Swapping side chains on a minibinder for a bacterial SCP2 domain

A methionine sits on a helix of the target, a bacterial SCP2 domain-containing protein, with leucines and an isoleucine nearby and lysines and arginines around them. A 78-residue minibinder is modelled against this site. All structures and effects described here come from computation, so they are plausible predictions that remain unmeasured.

Target sequence: MGFMYPSAEWMKELKRICNEDGEFKNSVGKFKGSFVFQVLPEPGKLEKPAFLKFAIADGSATDAGAAETLDELGDVDYVLEGNYTIWKEVISGKREPLRSIMTRKLKVTKGKQLTLLKNTKMAMRMISNSVKVSSVFADE

Starting binder sequence: SLTEEEKKEQEEYVRLAVEFAHDELEEAREKVRREGTEEARRAYRELKREYKEFLRSVLVEVQENPKAKRMVEEFLRQ

Co-folded model of the target and the binder:
């Protein structure tokens, strides 16, 4: 019924929703890239880090998953790192992702920040779709 | 090295980042004017510090682009 965040199942549901969303496809345009969203642990809320993969090409999300280490996910173009609370607020639509990057609450640890800035429509659409996931949170 | 098209893209996206930061700081400054609290002043100063740090990190990416570099440097002088 619900999808645990952060998990591979949660990312696959986001992929499904994005690929059924014509506005997401429009927002992707010609963008091609693979991401890892690295979720740092917070005691009492998330005890182990999570590495969430999402890949986009040809107007759609082409891969989604999770691993316990970055190396397990292969070579990816971008890594965005943030703690569990920050990510939970972002994927719940309670925290603006561009401001989070620009105030360093989300850190781009791999890839060029300027390339991410030009794709803000795609990022905002992904967040709009993440709100639609029936999420179960470890700290609730 | 960057192509001329890649340089123009950098310039456009640096401009957007600087404009976003400027607009956010103007909103925070207006809140200080309206409310007059030390809490609002601290929030403004912290936001300005954070945006300057972000744009310093962008400066590394644009070293080969004099126009983009100048836009970032102008913001940092505030």
């Amino acid at each position: 019924m619900g999808f645990m965040y952060p998990s591979a199942e949660w990312m696959k549901e986001l992929k499904r929703i994005c690929n059924e969303d014509g506005e997401f496809k429009n927002s992707v345009g010609k963008f091609k890239g693979s991401f890892v969203f690295q979720v740092l642990p917070e005691p009492g809320k998330l005890e182990k880090p999570a590495f969430l993969k999402f890949a986009i090409a040809d107007g759609s999300a082409t891969d989604a998953g999770a691993a316990e280490t970055l190396d397990e996910l292969g070579d990816v173009d971008y890594v965005l790192e943030g703690n569990y609370t920050i990510w939970k607020e972002v994927i719940s639509g309670k925290r603006e992702p561009l401001r989070s990057i620009m105030t360093r609450k989300l850190k781009v640890t791999k890839g060029k920040q300027l390339t991410l800035l030009k794709n803000t429509k795609m990022a905002m659409r992904m967040i709009s779709n993440s709100v639609k996931v029936s999420s179960v949170f470890a700290d609730e | 090295s960057l192509t001329e098209e890649e340089k123009k893209e950098q310039e456009e996206y640096v401009r957007l980042a600087v404009e976003f930061a400027h607009d956010e700081l103007e909103e925070a400054r207006e809140k200080v004017r309206r409310e007059g609290t030390e809490e609002a002043r601290r929030a403004y100063r912290e936001l300005k510090r954070e945006y300057k740090e972000f744009l310093r990190s962008v400066l590394v990416e644009v070293q080969e682009n004099p126009k983009a570099k100048r836009m970032v440097e102008e913001f940092l002088r505030q």

The binder uses two helices. The first brings Glu9, Tyr13, Val14, Phe20 and Glu24 to the interface, and the second brings Glu50, Tyr51, Phe54, Ser57, Val58 and Glu61. The methionine, the target's Met102, touches the binder's Phe20, Tyr51 and Phe54. Each step makes one or two swaps in the best design so far, which at first is the starting binder.

If we swap the binder's glutamate 50 to tryptophan, the prediction is much looser binding. Glu50, on the second helix, lies against the target's Thr103 and forms a salt bridge with its Lys105. The variant has no reliable pose. Tryptophan is bulky and uncharged, so losing the charge pair is a plausible cause.

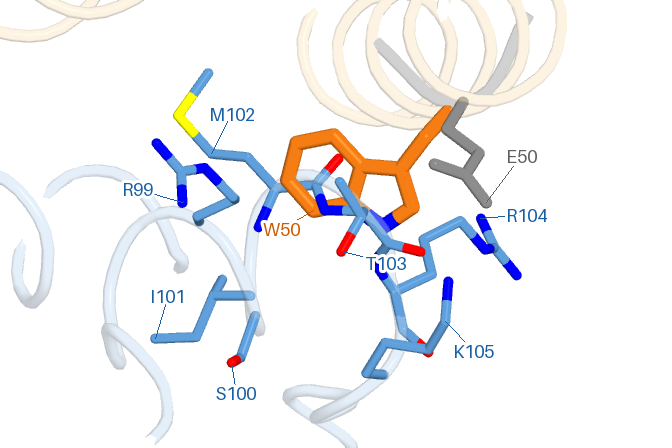
Glutamate 50 to tryptophan, laid onto the earlier pose near the target's Thr103 and Lys105, with the old side chain gray, the new one orange and target residues blue. Dashes in these pictures mark polar contacts in a single prediction; the description keeps to bonds found in a majority of the models.

The variant with valine 14 to alanine and serine 57 to phenylalanine is a weaker predicted binder than the best design so far. Val14 packs against the target's Leu114, and Ser57 hydrogen-bonds to its Gln113. Alanine offers less surface and phenylalanine has no hydroxyl. The complex becomes uncertain, and either swap could be responsible.

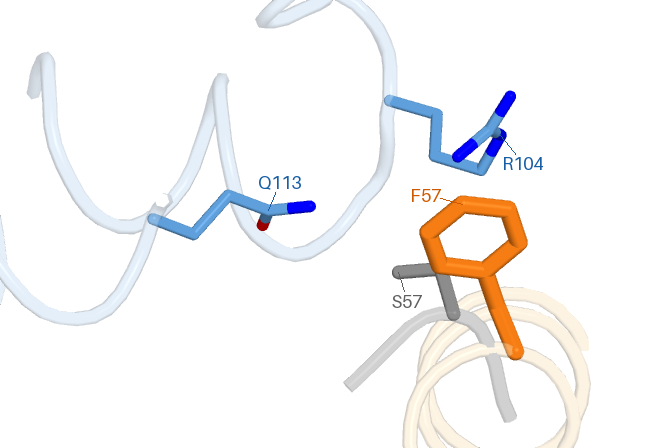
Serine 57 to phenylalanine, with the target's Arg104 and Gln113.

Carrying alanine 17 to methionine and phenylalanine 54 to glutamine, the binder is expected to bind more weakly. Ala17 only grazes the target's Met102 and Leu117, while Phe54 rests on its Ile101, Met102 and Gln113. No clear pose emerges. A polar amide may suit that largely oily surface poorly, but its effect cannot be separated from the methionine's.

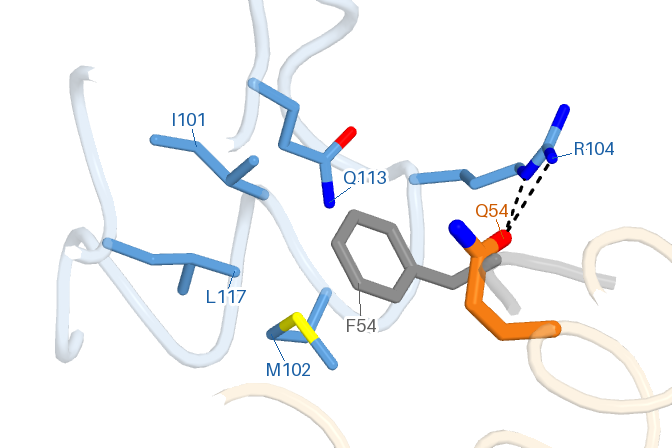
Phenylalanine 54 to glutamine, with the target's Ile101, Met102, Gln113 and Leu117.

Engineered into the best design so far, tyrosine 51 to tryptophan greatly loosens predicted binding. Tyr51 covers the target's Met102 and Thr103, and with tryptophan the binder has no dependable placement. The double ring may be hard to fit while keeping the other contacts.

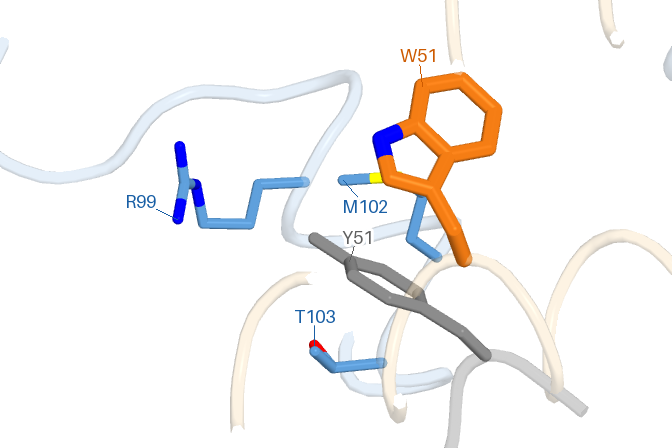
Tyrosine 51 to tryptophan, with the target's Arg99, Met102 and Thr103.

If we introduce phenylalanine 54 to leucine, we see much looser modelled binding. The ring's packing on the target's Ile101, Met102 and Gln113 gives way to an unresolved pose. Leucine is also hydrophobic, so the position seems to need the ring's size or flat shape as well.

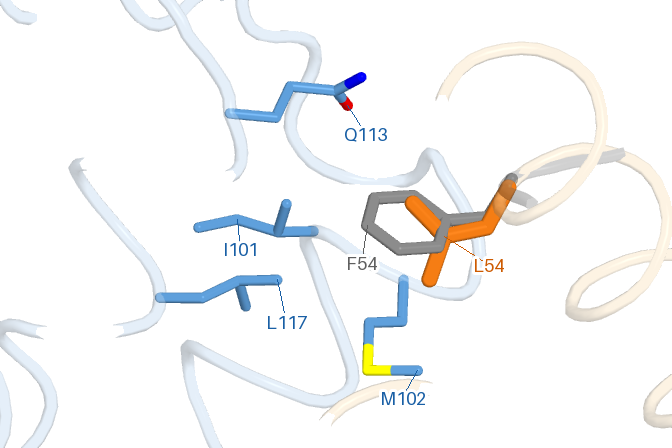
Phenylalanine 54 to leucine, laid onto the earlier pose beside the target's Ile101, Met102, Gln113 and Leu117.

The glutamate 9 to valine variant is computed to be a far weaker binder. Glu9, early in the first helix, pairs with the target's Lys118. Valine cannot make that salt bridge and is a poorer helix former, and either may be why the pose becomes unreliable.

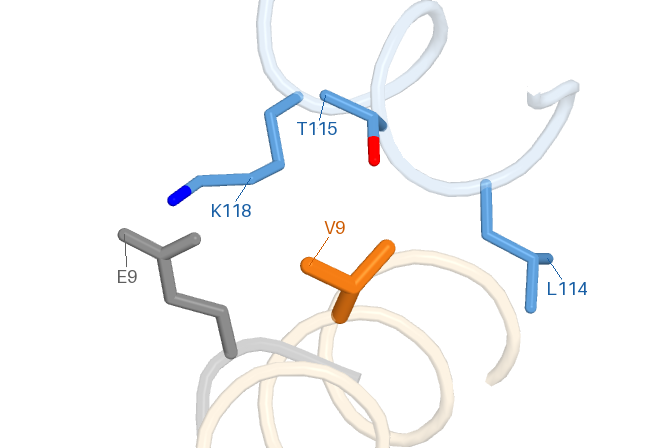
Glutamate 9 to valine, with the target's Leu114, Thr115 and Lys118.

With glutamine 10 to tryptophan and tyrosine 51 to tryptophan, the binder is predicted to be weaker. Gln10 just brushes the target's Leu114, and Trp10 finds no lasting contact. Trp51 keeps the target's Met102 and Thr103 and adds Arg99, but the binder shifts. Its Glu9 and Tyr13 lose the target's Lys118, and its Val14 loses Leu114. The local gain seems outweighed by losses along the first helix.

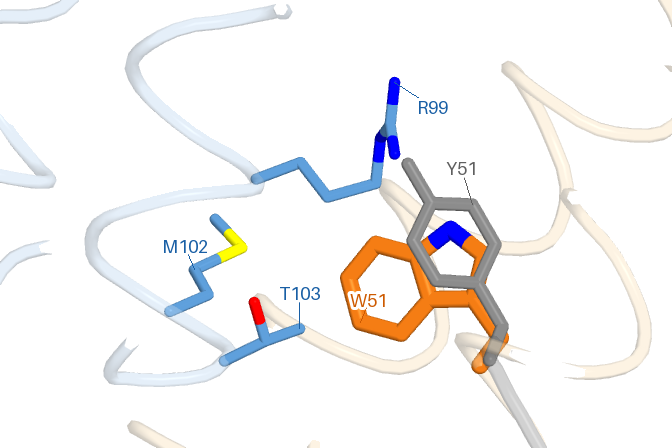
Tyrosine 51 to tryptophan, with the old binder laid onto the new pose beside the target's Arg99, Met102 and Thr103.

Made on its own, phenylalanine 20 to alanine loosens predicted binding. Phe20 reaches from the first helix to the target's Leu98, Arg99 and Met102. The variant cannot be placed with confidence, perhaps because a methyl group falls short of that surface.

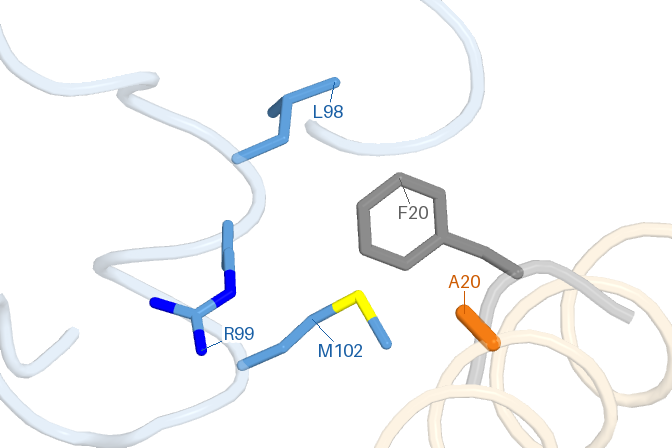
Phenylalanine 20 to alanine, with the target's Leu98, Arg99 and Met102.

If we swap phenylalanine 20 to asparagine, the expected result is much looser binding. Again no trustworthy pose replaces the ring's contacts. Asparagine is short, holds its polar group near the backbone and tends to disfavor helices, any of which could matter. The starting binder remains the best design so far.

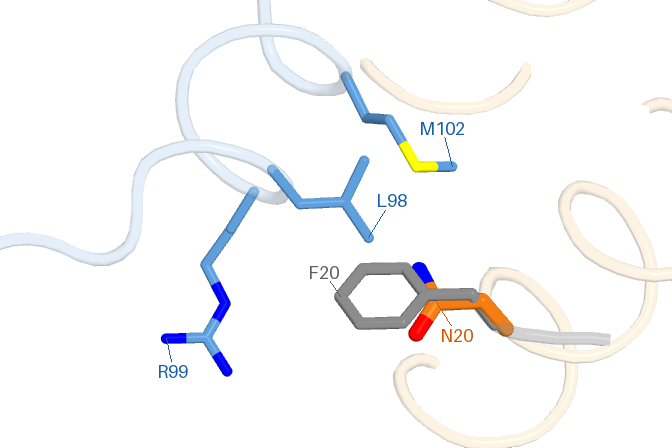
Asparagine replacing phenylalanine 20, laid onto the earlier pose by the target's Leu98, Arg99 and Met102.

The alanine 17 to leucine variant is a stronger predicted binder than the best design so far. Where alanine hardly reaches the target's Met102 and Leu117, leucine packs against both, although the binder's Phe54 loses its contact with the target's Gln113. Leucine probably fills a hydrophobic gap. The earlier methionine here came with a swap at 54, so it is no evidence against a larger side chain. Leu17 is carried forward.

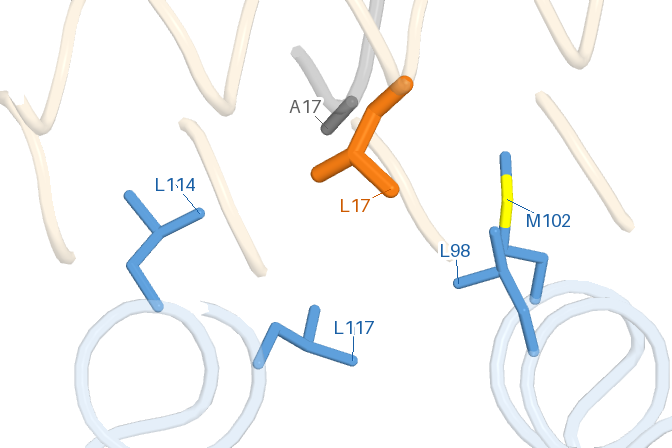
Alanine 17 to leucine, with the target's Leu98, Met102, Leu114 and Leu117.

Carrying phenylalanine 20 to glutamine and tyrosine 51 to phenylalanine, the binder is expected to be stronger. Gln20 keeps the old ring's contact with the target's Met102 but gives up Leu98. Phe51 covers the target's Met102 and Thr103 as tyrosine does, and the binder's Glu24 now packs against the target's Arg99. Glutamine is longer than alanine or asparagine, which may let it stand in for the ring, though Leu17 is now present too. The contacts do not clearly explain the gain, and neither swap can take the credit alone. Both are kept.

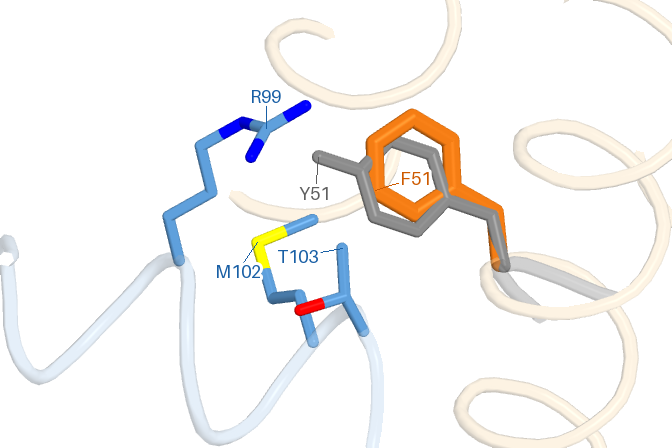
Tyrosine 51 to phenylalanine, with the target's Arg99, Met102 and Thr103.

Built into this design, glutamate 9 to serine and phenylalanine 54 to methionine greatly loosen modelled binding. Glu9 pairs with the target's Lys118 and Phe54 lies on its Ile101 and Met102, whereas the variant has no settled pose. Losing the charge and the ring together agrees with the single swaps at these positions, but the share of each is unknown.

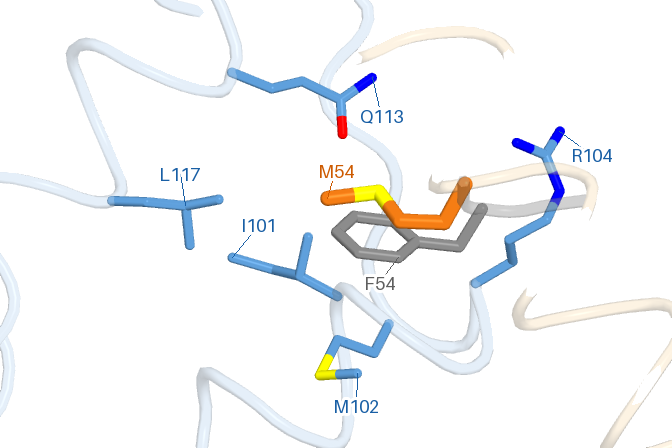
Phenylalanine 54 to methionine, with the target's Ile101, Met102, Gln113 and Leu117.

If we introduce glutamine 10 to alanine and glutamate 61 to serine, predicted binding is much looser. Gln10 by now packs against the target's Leu114. Glu61 lies along the target's Lys112 and Gln113, hydrogen-bonding to Gln113 and to the backbone of both Gln113 and Leu114. In the variant the binder moves, leaving Ala10 grazing the target's Met102 and Ser61 grazing Leu98, Arg99 and Met102. The binder's Gln20, Glu24 and Ser57 also lose contacts. Glu61's hydrogen bonds may hold the binder in register, but this pair of swaps cannot establish that.

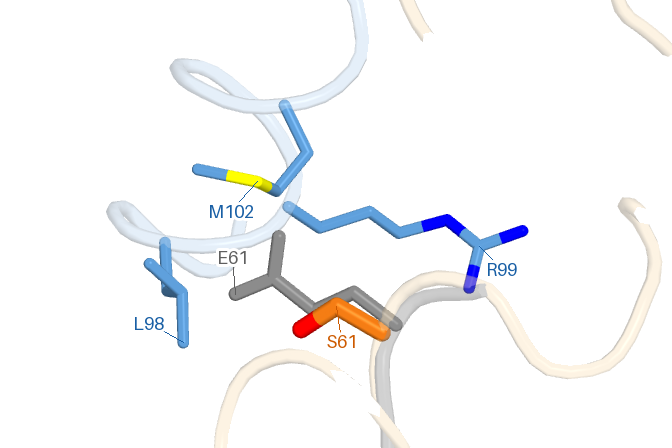
Glutamate 61 to serine, with the old binder laid onto the new pose near the target's Leu98, Arg99 and Met102.

The tyrosine 13 to leucine variant is computed to be a far stronger binder. In the best design so far, Tyr13 packs only against the target's Lys118, while leucine also reaches its Leu114 and Leu117. A compact, branched hydrocarbon seems to fit here better than a long ring with a hydroxyl. Leu13 is carried forward.

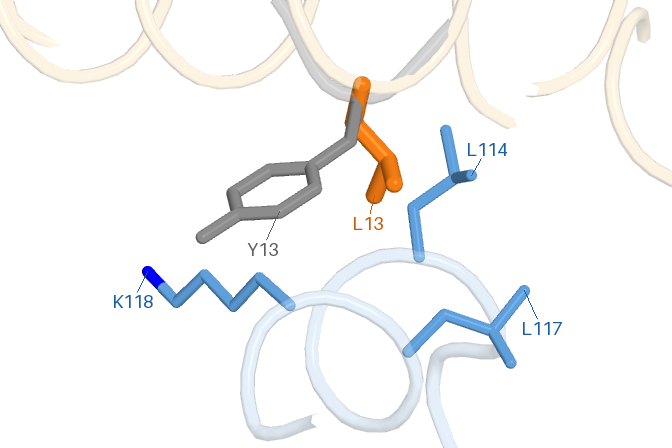
Tyrosine 13 to leucine, with the target's Leu114, Leu117 and Lys118.

Carrying leucine 13 to valine, the binder is predicted to be about as strong as the best design so far. Valine keeps only the target's Lys118. The binder's Leu17 regains a contact with the target's Leu117 that had lapsed, while its Phe54 loses Gln113, which it had recovered. Leu17 may compensate for the shorter side chain. Since valine holds its own, the advantage over tyrosine probably involves compactness as well as extra contacts. Leu13 stays.

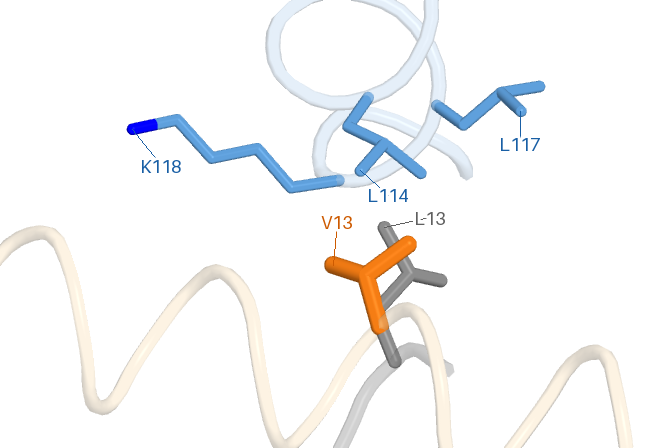
Leucine 13 to valine, with the target's Leu114, Leu117 and Lys118.

Engineered into the same design, leucine 13 to asparagine greatly loosens predicted binding. Leucine's packing on the target's Leu114, Leu117 and Lys118 gives way to an uncertain pose. Asparagine is close to leucine in size and the smaller valine is tolerated, so polarity is the likely problem.

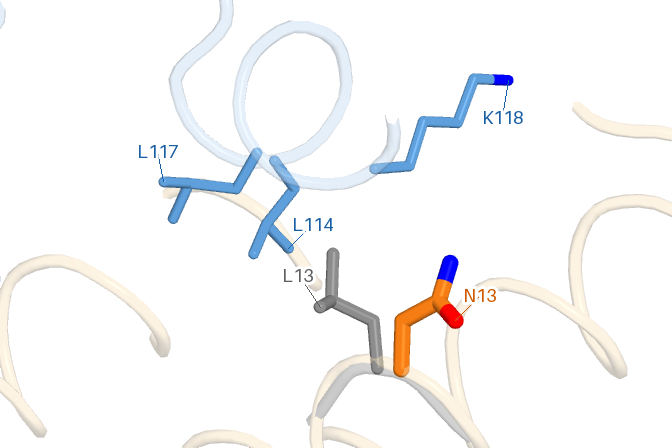
Leucine 13 to asparagine, laid onto the earlier pose beside the target's Leu114, Leu117 and Lys118.

The best design overall carries tyrosine 13 to leucine, alanine 17 to leucine, phenylalanine 20 to glutamine and tyrosine 51 to phenylalanine. Its predicted binding is far stronger than that of the starting binder, and its interface is modelled with confidence.

Final binder sequence: SLTEEEKKEQEELVRLLVEQAHDELEEAREKVRREGTEEARRAYRELKREFKEFLRSVLVEVQENPKAKRMVEEFLRQ

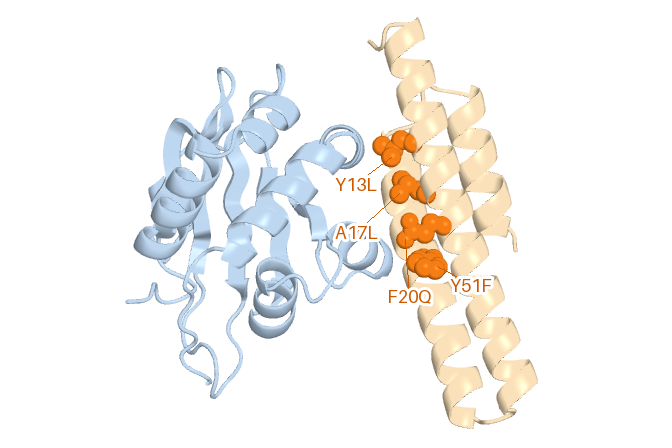
The final complex, with the target pale blue, the binder pale orange and side chains that differ from the start as orange spheres.

The predictions favor a binder that surrounds the target's Met102 and covers its Leu114 and Leu117. On the first helix, that means a compact hydrophobic residue, leucine or valine, at 13 and leucine at 17. On the second, it means phenylalanine at 54, against the target's Ile101, Met102, Gln113 and Leu117, and a single aromatic ring at 51. Position 20 seems to need enough length to reach Met102, and glutamine serves in the company of Leu17 and Phe51.

Around this core, the predictions favor glutamates facing the target's positive charges: Glu9 to Lys118 and Glu50 to Lys105, with the untested pairs Glu24 to Arg99 and Glu53 to Arg104 alongside. The binder's Ser57 and Glu61 supply hydrogen bonds around the target's Gln113 and Leu114 and look worth keeping, although each is changed only together with another residue. The swaps to avoid, by these predictions, are those that remove the charge at 9 or 50, replace the ring at 54, or put tryptophan at 51, asparagine at 13, or alanine or asparagine at 20.